The target was a bacterial DUF1801 domain-containing protein.

Target sequence: MQEFKADNIDQYIALFSPEVQKRLSEIREMVHEQVPGVEETIKYNMPTFFLQGNLLHFAAYKNHIAMYPAPGGDSALAKEIEPYIKGKSTLQFPLKNDLPYDLIRKIIIALVRDHKSRHQIKNQVS

Starting nanobody (VHH), numbered sequentially along the chain, as is the target: QVQLVESGGGLVQAGGSLRLSCAASGSKTTYYSVGWYRQAPGKQRELVAAIVDVDGSVYADSVKGRFTLSRDNAKNTVYLQMNSLKPEDTAVYYCNVSHQVEYWGQGTQVTVSS

A model of the two together, with the target as the first chain:
């Protein structure tokens, strides 16, 4: 359950404990590093990165941080993310453990690749 | 441009069920985030359920276990199955799709009598 409506990612992050704020901020920073020009917004009451469409969402819950969507297509990465997959396309990172920052960076890179491919495929297949 | 047409609202007794539909036209919304919001009289609009990107789902705590969101990409349509309805579920329900631009339906009334 989300306790308060936030209008931006700064306000969203401020709702949580210092330990959770640190993790949310580190994910936020990794996205900006990998995706120059990405925009921040709030969709579905959660932090959203936007680049000619929704690139990814992330949110903090009582016991984990969730990211949406899981990347597709790469069999090696699929094996690495398997322990974190919930349902078809949700990634969950338990707060009781350190976040796998190197893996999350790989996830962001893959999501950017998937996103660009959808735009390129749309433009080329017309 | 995407146009949304909502249907399936109505009057129902507590404990009953309704299925809301949101048909999108204009462009394919396969990659869009889609969701349902509701607004009861005198209250702010609140998120009910959403499919975030392809198949990640979020539900409000008040509807978990009772409502099920699904998507039929072939029909470009999103459904909200509402079971075990309660009077507090009474509201106007709005469909939302989002990609580069956010689109909203006009809303469908759901009234649950006690």
């Amino acid at each position: 359950m989300q306790e308060f409506k936030a209008d931006n990612i700064d306000q969203y992050i401020a709702l949580f404990s210092p330990e959770v704020q640190k993790r949310l901020s580190e994910i936020r920073e990794m996205v900006h590093e990998q995706v120059p020009g990405v925009e921040e917004t709030i969709k579905y009451n959660m932090p959203t990165f936007f680049l000619q469409g929704n690139l990814l969402h992330f949110a903090a819950y009582k016991n984990h941080i969730a990211m949406y969507p899981a990347p597709g297509g790469d069999s090696a990465l699929a094996k690495e993310i398997e322990p974190y997959i919930k349902g078809k396309s949700t990634l969950q990172f338990p707060l009781k453990n350190d976040l796998p920052y190197d893996l999350i960076r790989k996830i962001i890179i893959a999501l950017v690749r998937d996103h660009k491919s959808r735009h390129q495929i749309k433009n080329q297949v017309s | 441009q995407v146009q949304l047409v909502e249907s399936g609202g109505g009057l129902v007794q507590a404990g009953g069920s309704l299925r809301l539909s949101c048909a999108a036209s204009g462009s394919k919304t396969t990659y869009y985030s889609v969701g349902w919001y509701r607004q009861a009289p005198g209250k702010q609009r609140e998120l009910v359920a959403a499919i975030v990107d392809v198949d990640g789902s979020v539900y409000a705590d008040s509807v978990k276990g009772r409502f099920t969101l699904s998507r039929d990409n072939a029909k470009n349509t999103v459904y909200l199955q509402m079971n075990s309805l309660k009077p507090e579920d009474t509201a106007v329900y709005y469909c939302n799709v989002s990609h580069q631009v956010e689109y909203w339906g006009q809303g469908t009334q759901v009234t649950v009598s006690s």

All structures, and all judgments of whether a substitution strengthened, weakened or maintained binding, were computed rather than measured.

## S33N/E102R

In the binder's CDR1, S33 lay against target Y44 and hydrogen-bonded to Y44 and H57, while E102 in CDR3 grazed target K43. S33N/E102R was predicted to be strongly deleterious relative to the starting design, the first incumbent. No reliable binding pose emerged. Crowding by asparagine or repulsion between arginine and K43 may have contributed.

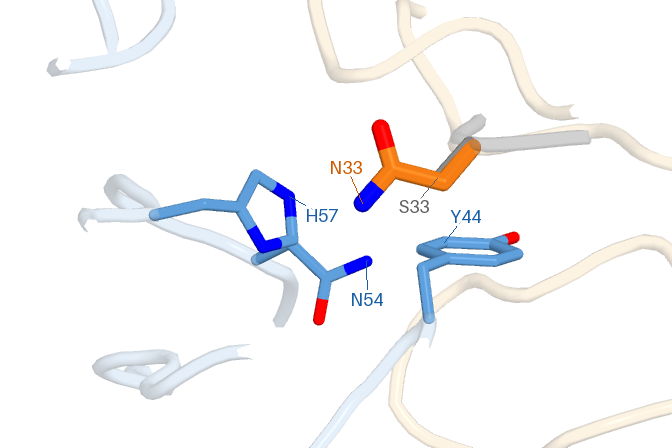
S33N overlaid on the earlier pose near target Y44, N54 and H57, with the old side chain gray, the new one orange and target residues blue. Here and below, any dashes link polar atoms that lie close in one sampled model; the description keeps to bonds found in a majority of the models.

## N96Y

N96Y replaced a CDR3 asparagine that hydrogen-bonded to target Y44. It was computed to be highly unfavorable. The mutant could not be placed with confidence, possibly because there was too little room for another aromatic ring beside Y44.

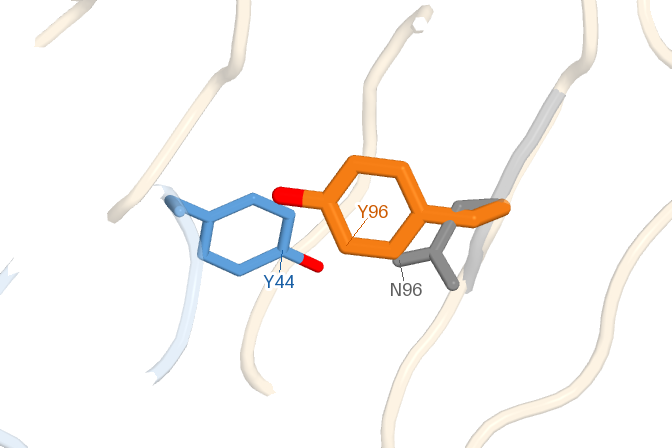
N96Y overlaid on the earlier pose beside target Y44.

## V97L

V97L enlarged a CDR3 residue that only brushed target Y44. The substitution was predicted to be deleterious, and the starting design was kept. The mutant's pose was uncertain, and the slight original contact did not explain the result.

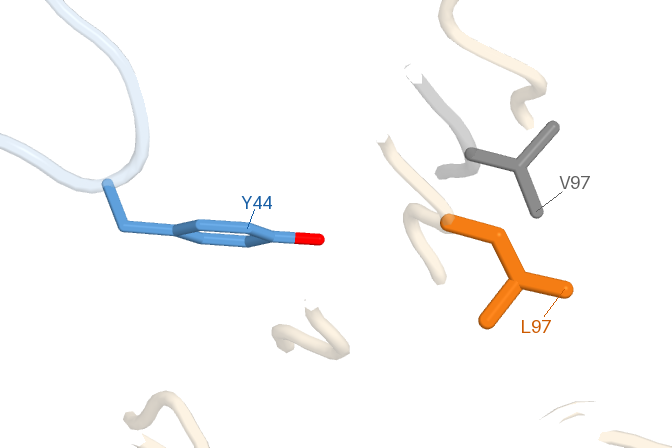
V97L beside target Y44.

## V52I/D53G

In CDR2, V52 rested against target H57 and Y68, and D53 against target P69. Computed to be favorable, V52I/D53G became the incumbent.

I52 kept the valine's partners and also reached target Y44 and M46, whereas G53 only skimmed target P69 and S89. Binder V54 gained contact with target K88. Target Y44 lost its packing with binder Y37 and its hydrogen bonds to binder N96 and the S33 backbone. Fuller hydrophobic packing by isoleucine, a more flexible loop, or both may have outweighed those losses.

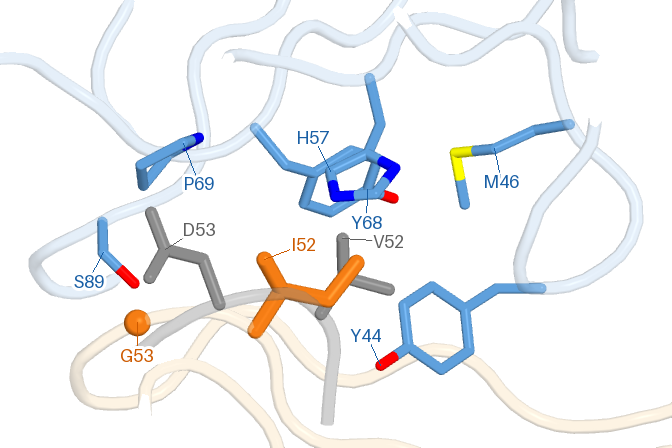
V52I/D53G with target Y44, M46, H57, Y68 and P69.

## D55E

D55E lengthened a CDR2 aspartate that lay along target G87 and K88, hydrogen-bonding to the K88 and S89 backbone and the S89 side chain. The change was computed to be unfavorable and was dropped.

The pose shifted, with E55 contacting target Y61 and hydrogen-bonding to H64, Y68 and Q92. Some contacts with target Y44 returned, but binder I52 left target H57 and binder V58 left target M46. Although the charge was conserved, glutamate was probably too long for the aspartate's arrangement against the target loop.

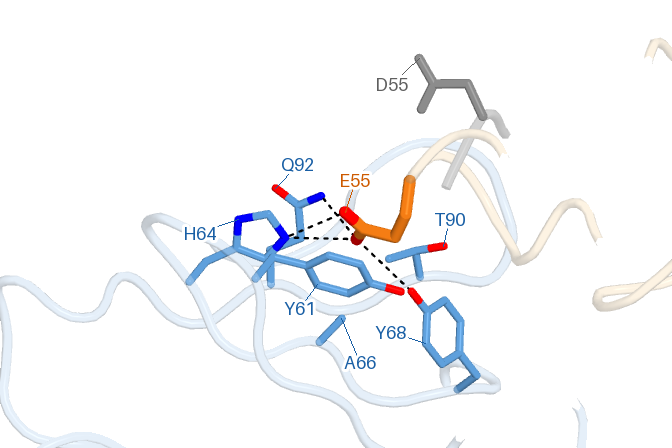
D55E near target Y61, H64, Y68 and Q92, with the old binder overlaid on the new pose.

## Y32H/S98V/Q100H

Y32 in CDR1 hydrogen-bonded to target H57 and lay against H57, P69 and R118. In CDR3, S98 lightly touched target Y44 and N54, and Q100 contacted target H119 and K122. Y32H/S98V/Q100H was predicted to be severely deleterious. It gave no dependable pose, so loss of the tyrosine's contacts could not be distinguished from effects in CDR3.

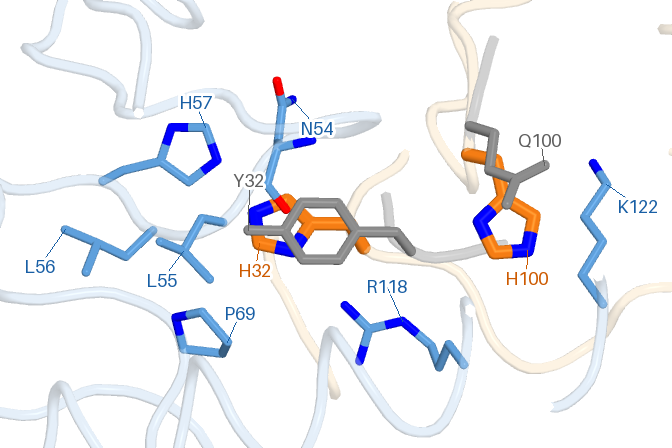
Y32H and Q100H with target H57, P69, R118 and K122.

## Y32I/Q100Y

Y32I/Q100Y replaced the same CDR1 tyrosine, beside target H57, P69 and R118, and the CDR3 glutamine beside target H119 and K122. This pair was computed to be unfavorable. I32 made no persistent target contact, while Y100 leaned on target R118. The shorter, β-branched isoleucine may have failed to reach the surface, although its effect was not isolated.

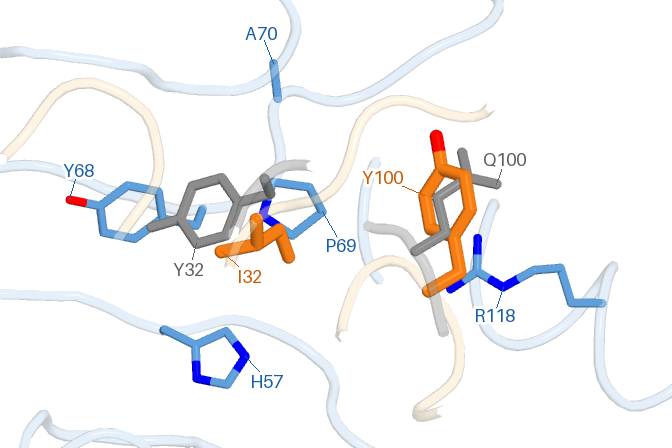
Y32I/Q100Y near target H57, P69 and R118, with the old binder overlaid on the new pose.

## S98E

S98 in CDR3 made only glancing contact with target Y44 and N54. S98E was predicted to be beneficial and joined V52I/D53G in the incumbent.

E98 settled against target N54 and hydrogen-bonded to its backbone and side chain, although binder S33 stopped packing against target Y44. Glutamate apparently spanned a gap that serine could not, bringing hydrogen-bond acceptors to a polar target loop.

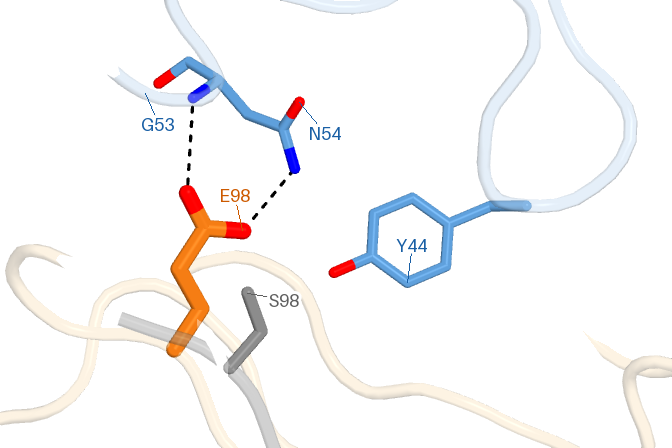
S98E with target Y44, G53 and N54.

## G56D

G56D added a side chain to a CDR2 glycine whose backbone hydrogen-bonded to target S89. The mutant was computed to be strongly unfavorable, and the incumbent stood.

In a shifted pose, D56 touched and hydrogen-bonded to target Y68. Other contacts formed with target Y44 and M46, but binder Y32 lost target N54 and R118, and binder I52 lost target H57. In this background, accommodating aspartate seemed to cost more than the new contacts returned.

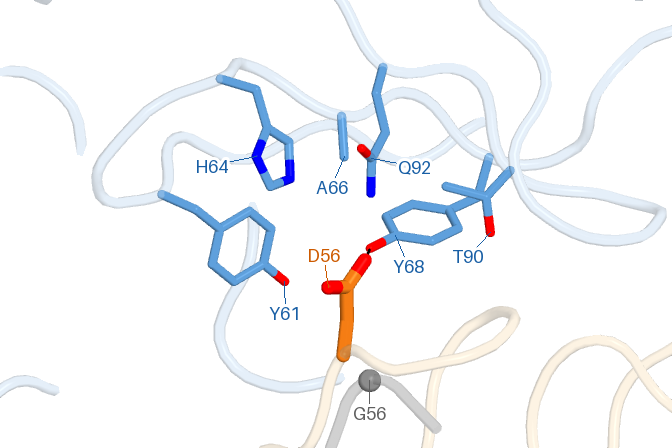
G56D near target Y61, Y68 and T90, with the old binder overlaid on the new pose.

## D55E/N96W/E102V

D55 in CDR2 held the target loop from G87 to S89. In CDR3, N96 grazed target K43 and E102 formed a salt bridge with it. D55E/N96W/E102V was predicted to be highly deleterious, and no credible pose was obtained. The earlier D55E and N96Y results suggested that added length and bulk were liabilities, and valine could not retain the salt bridge.

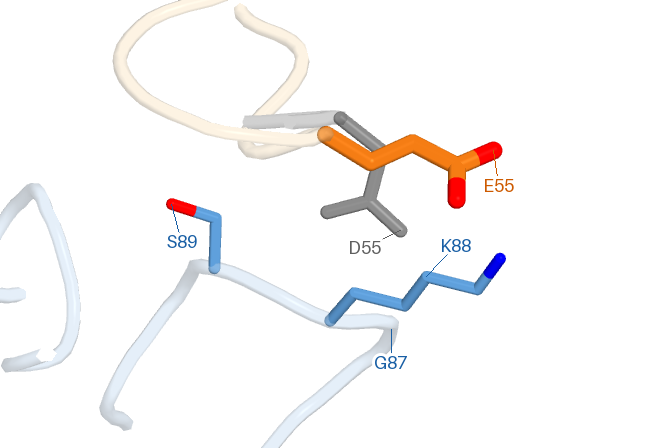
D55E with target G87, K88 and S89.

## V54D/G56D/V101D

In CDR2, V54 contacted target K88, and the backbones of V54 and G56 hydrogen-bonded to target S89. V101 in CDR3 had no lasting target contact. V54D/G56D/V101D was computed to be favorable, and all three substitutions were carried forward.

The pose shifted. D54 lay against target G87 and hydrogen-bonded to the backbone of K88, S89 and T90, as well as the T90 side chain. D56 packed against target Y61 and Y68, hydrogen-bonding to the latter, and D101 formed a salt bridge with target K122. Binder Y32 lost its hydrogen bond to target H57 and its packing against N54 and R118.

Because G56D alone had fared poorly in the same incumbent, one or both companions made the difference. A short carboxylate suits backbone amides, so D54 plausibly anchored the pose that D56 required.

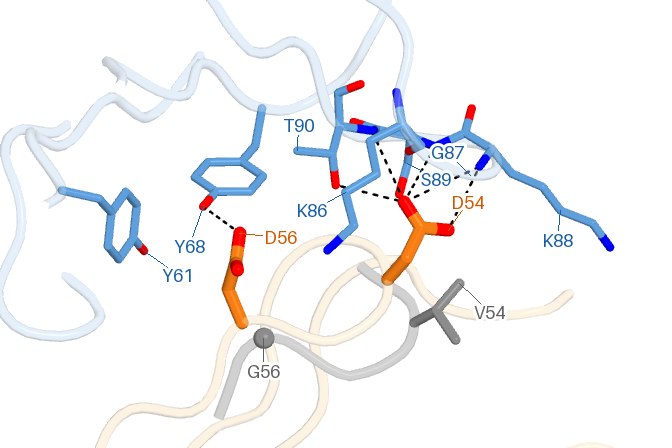
V54D and G56D near target Y61, Y68 and K86 to T90, with the old binder overlaid on the new pose.

## D54R

D54R reversed the charge of the CDR2 residue that gripped target G87 to T90. It was predicted to be strongly deleterious.

The binder moved, leaving R54 in marginal contact with target A70, P71, G72 and S89. Binder D55 and D56 engaged target K88, but binder Y32 lost target H57 and P69. A long cationic side chain presumably could not replace a compact hydrogen-bond acceptor at this lysine-bearing loop.

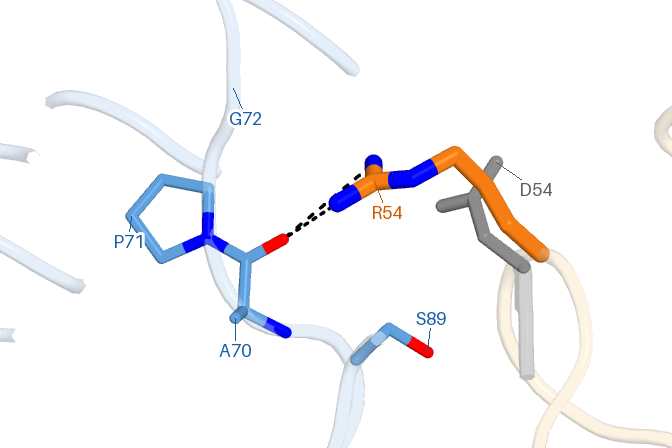
D54R near target A70, P71, G72 and S89, with the old binder overlaid on the new pose.

## V58A/E98F

V58 in CDR2 contacted target N45, while E98 in CDR3 now hydrogen-bonded to target Y44, N54 and H57. V58A/E98F was computed to be very unfavorable.

A58 merely brushed target Y44. F98 lay against target Y44 and H57, and binder I52 lost contact with H57. Aromatic packing probably compensated poorly for the glutamate's hydrogen bonds, though shortening V58 may also have mattered.

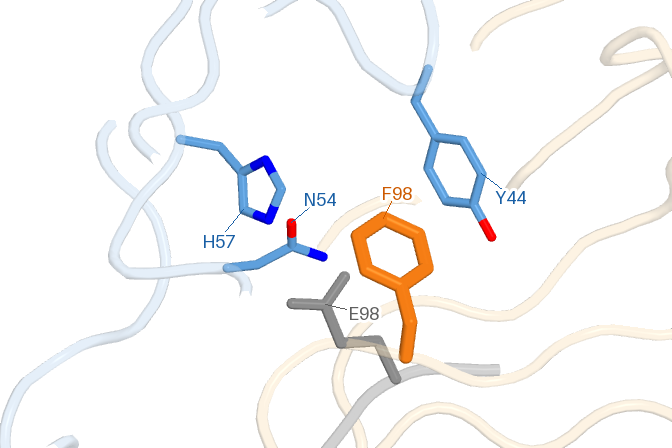
E98F with target Y44, N54 and H57.

## V58Y/Q100Y/E102D

V58 in CDR2 touched target N45. In CDR3, Q100 lay against target R118 and bonded to it through its own backbone, while E102 paired with target K43 and hydrogen-bonded to N54. V58Y/Q100Y/E102D was predicted to be deleterious.

Both tyrosines kept the existing packing partners and D102 kept the salt bridge, but those hydrogen bonds to R118 and N54 disappeared. Binder Y32 and I52 also lost target H57. Aspartate's shorter reach was one possible cause.

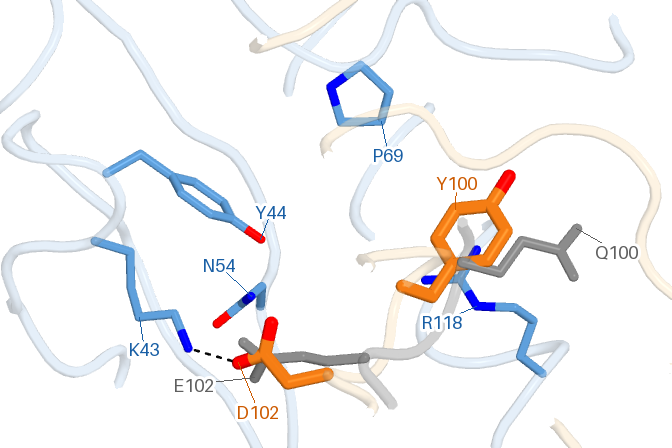
Q100Y and E102D with target K43, N54 and R118.

## Y32L

In the incumbent, Y32 of CDR1 rested against target H57 and P69. Y32L was computed to be favorable and was retained.

L32 packed against target Y68 and P69, and framework Y37 switched its hydrogen bond from the target Y44 backbone to target K43. With the tyrosine no longer hydrogen-bonded to H57, leucine may have fitted this nonpolar patch better. Isoleucine had made no stable contact here, but it branches differently and was tested in an earlier pose alongside Q100Y.

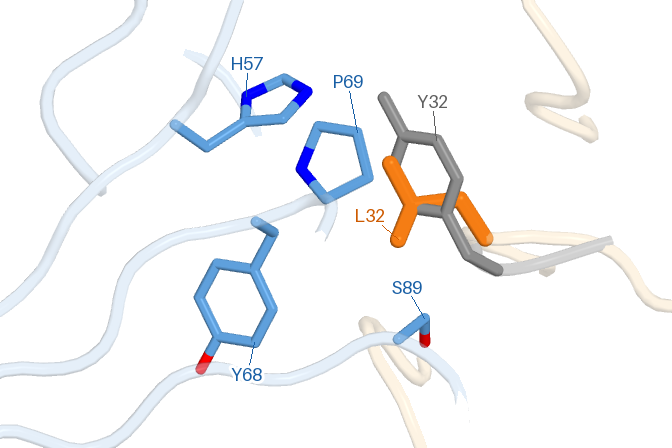
Y32L with target H57, Y68 and P69.

## I52F/D56L

Within CDR2, I52 contacted target Y44, M46, H57 and Y68, while D56 lay against target Y61 and Y68 and hydrogen-bonded to Y68. I52F/D56L was predicted to be severely deleterious.

F52 kept the same partners, but L56 only grazed target M46 and Y61, and the backbone of binder D54 lost its bond to target T90. Loss of polar anchoring was a likely cause, although crowding by phenylalanine could not be excluded.

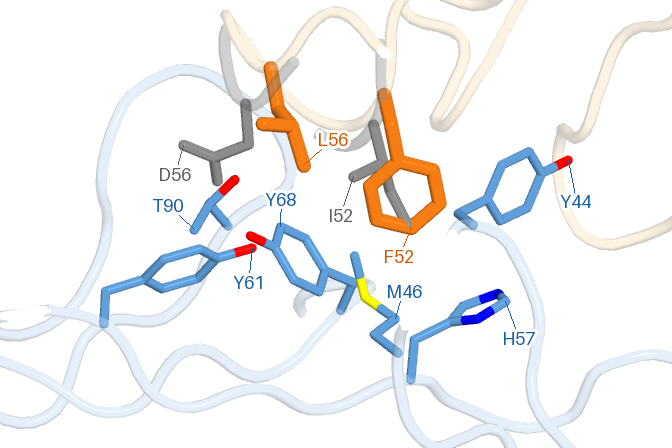
I52F/D56L with target Y44, M46, H57, Y61 and Y68.

## S33G/D54T/E102V

S33 in CDR1 touched and hydrogen-bonded to target Y44, D54 in CDR2 held target G87 to T90, and E102 in CDR3 engaged target K43 and N54. Computed to be highly unfavorable, S33G/D54T/E102V left the incumbent in place. No trustworthy pose was found, perhaps because polar contacts in all three CDRs were disturbed together.

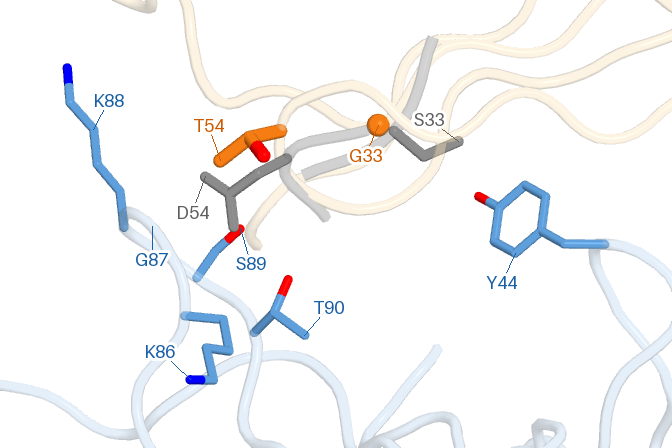
S33G and D54T overlaid on the earlier pose near target Y44 and K86 to T90.

## Final design and target preferences

The best design carried Y32L/V52I/D53G/V54D/G56D/S98E/V101D. Together these substitutions were predicted to be strongly beneficial relative to the start, and the interface was modelled with confidence.

Final sequence: QVQLVESGGGLVQAGGSLRLSCAASGSKTTYLSVGWYRQAPGKQRELVAAIIGDDDSVYADSVKGRFTLSRDNAKNTVYLQMNSLKPEDTAVYYCNVEHQDEYWGQGTQVTVSS

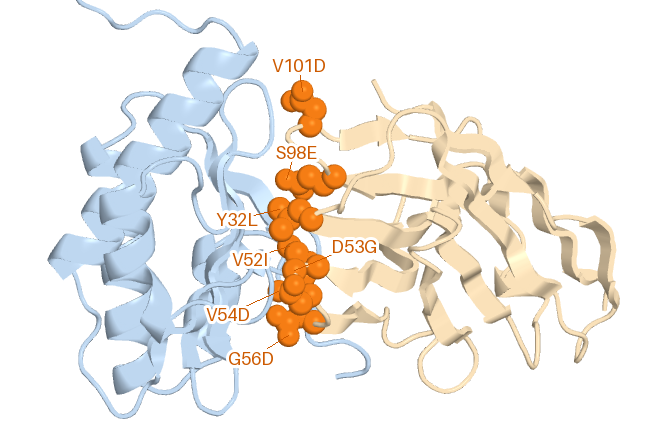
The final complex, with the target pale blue, the binder pale orange and side chains that differ from the start as orange spheres.

The predictions favored a hydrophobic center built from medium-sized aliphatic side chains: binder I52 against target Y44, M46, H57 and Y68, and binder L32 against target Y68 and P69. The binder's small S33 and framework L47 and A50 also packed around target Y44.

Around this center, they favored acidic side chains of suitable length. Short aspartates suited binder position 54, at the target loop from G87 to T90, and position 56, at target Y61 and Y68. Longer glutamates suited position 98, reaching target Y44, N54 and H57, and position 102, reaching target K43 and N54. Binder D101 ended with a hydrogen bond to target H119. G56D was favored only in company with V54D/V101D.

The predictions argued against arginine at binder position 54, glutamate at 55, aromatic bulk at 96 and leucine at 97. Mutants with nonpolar replacements for the acids at 56, 98 or 102 were also disfavored, although each carried other substitutions.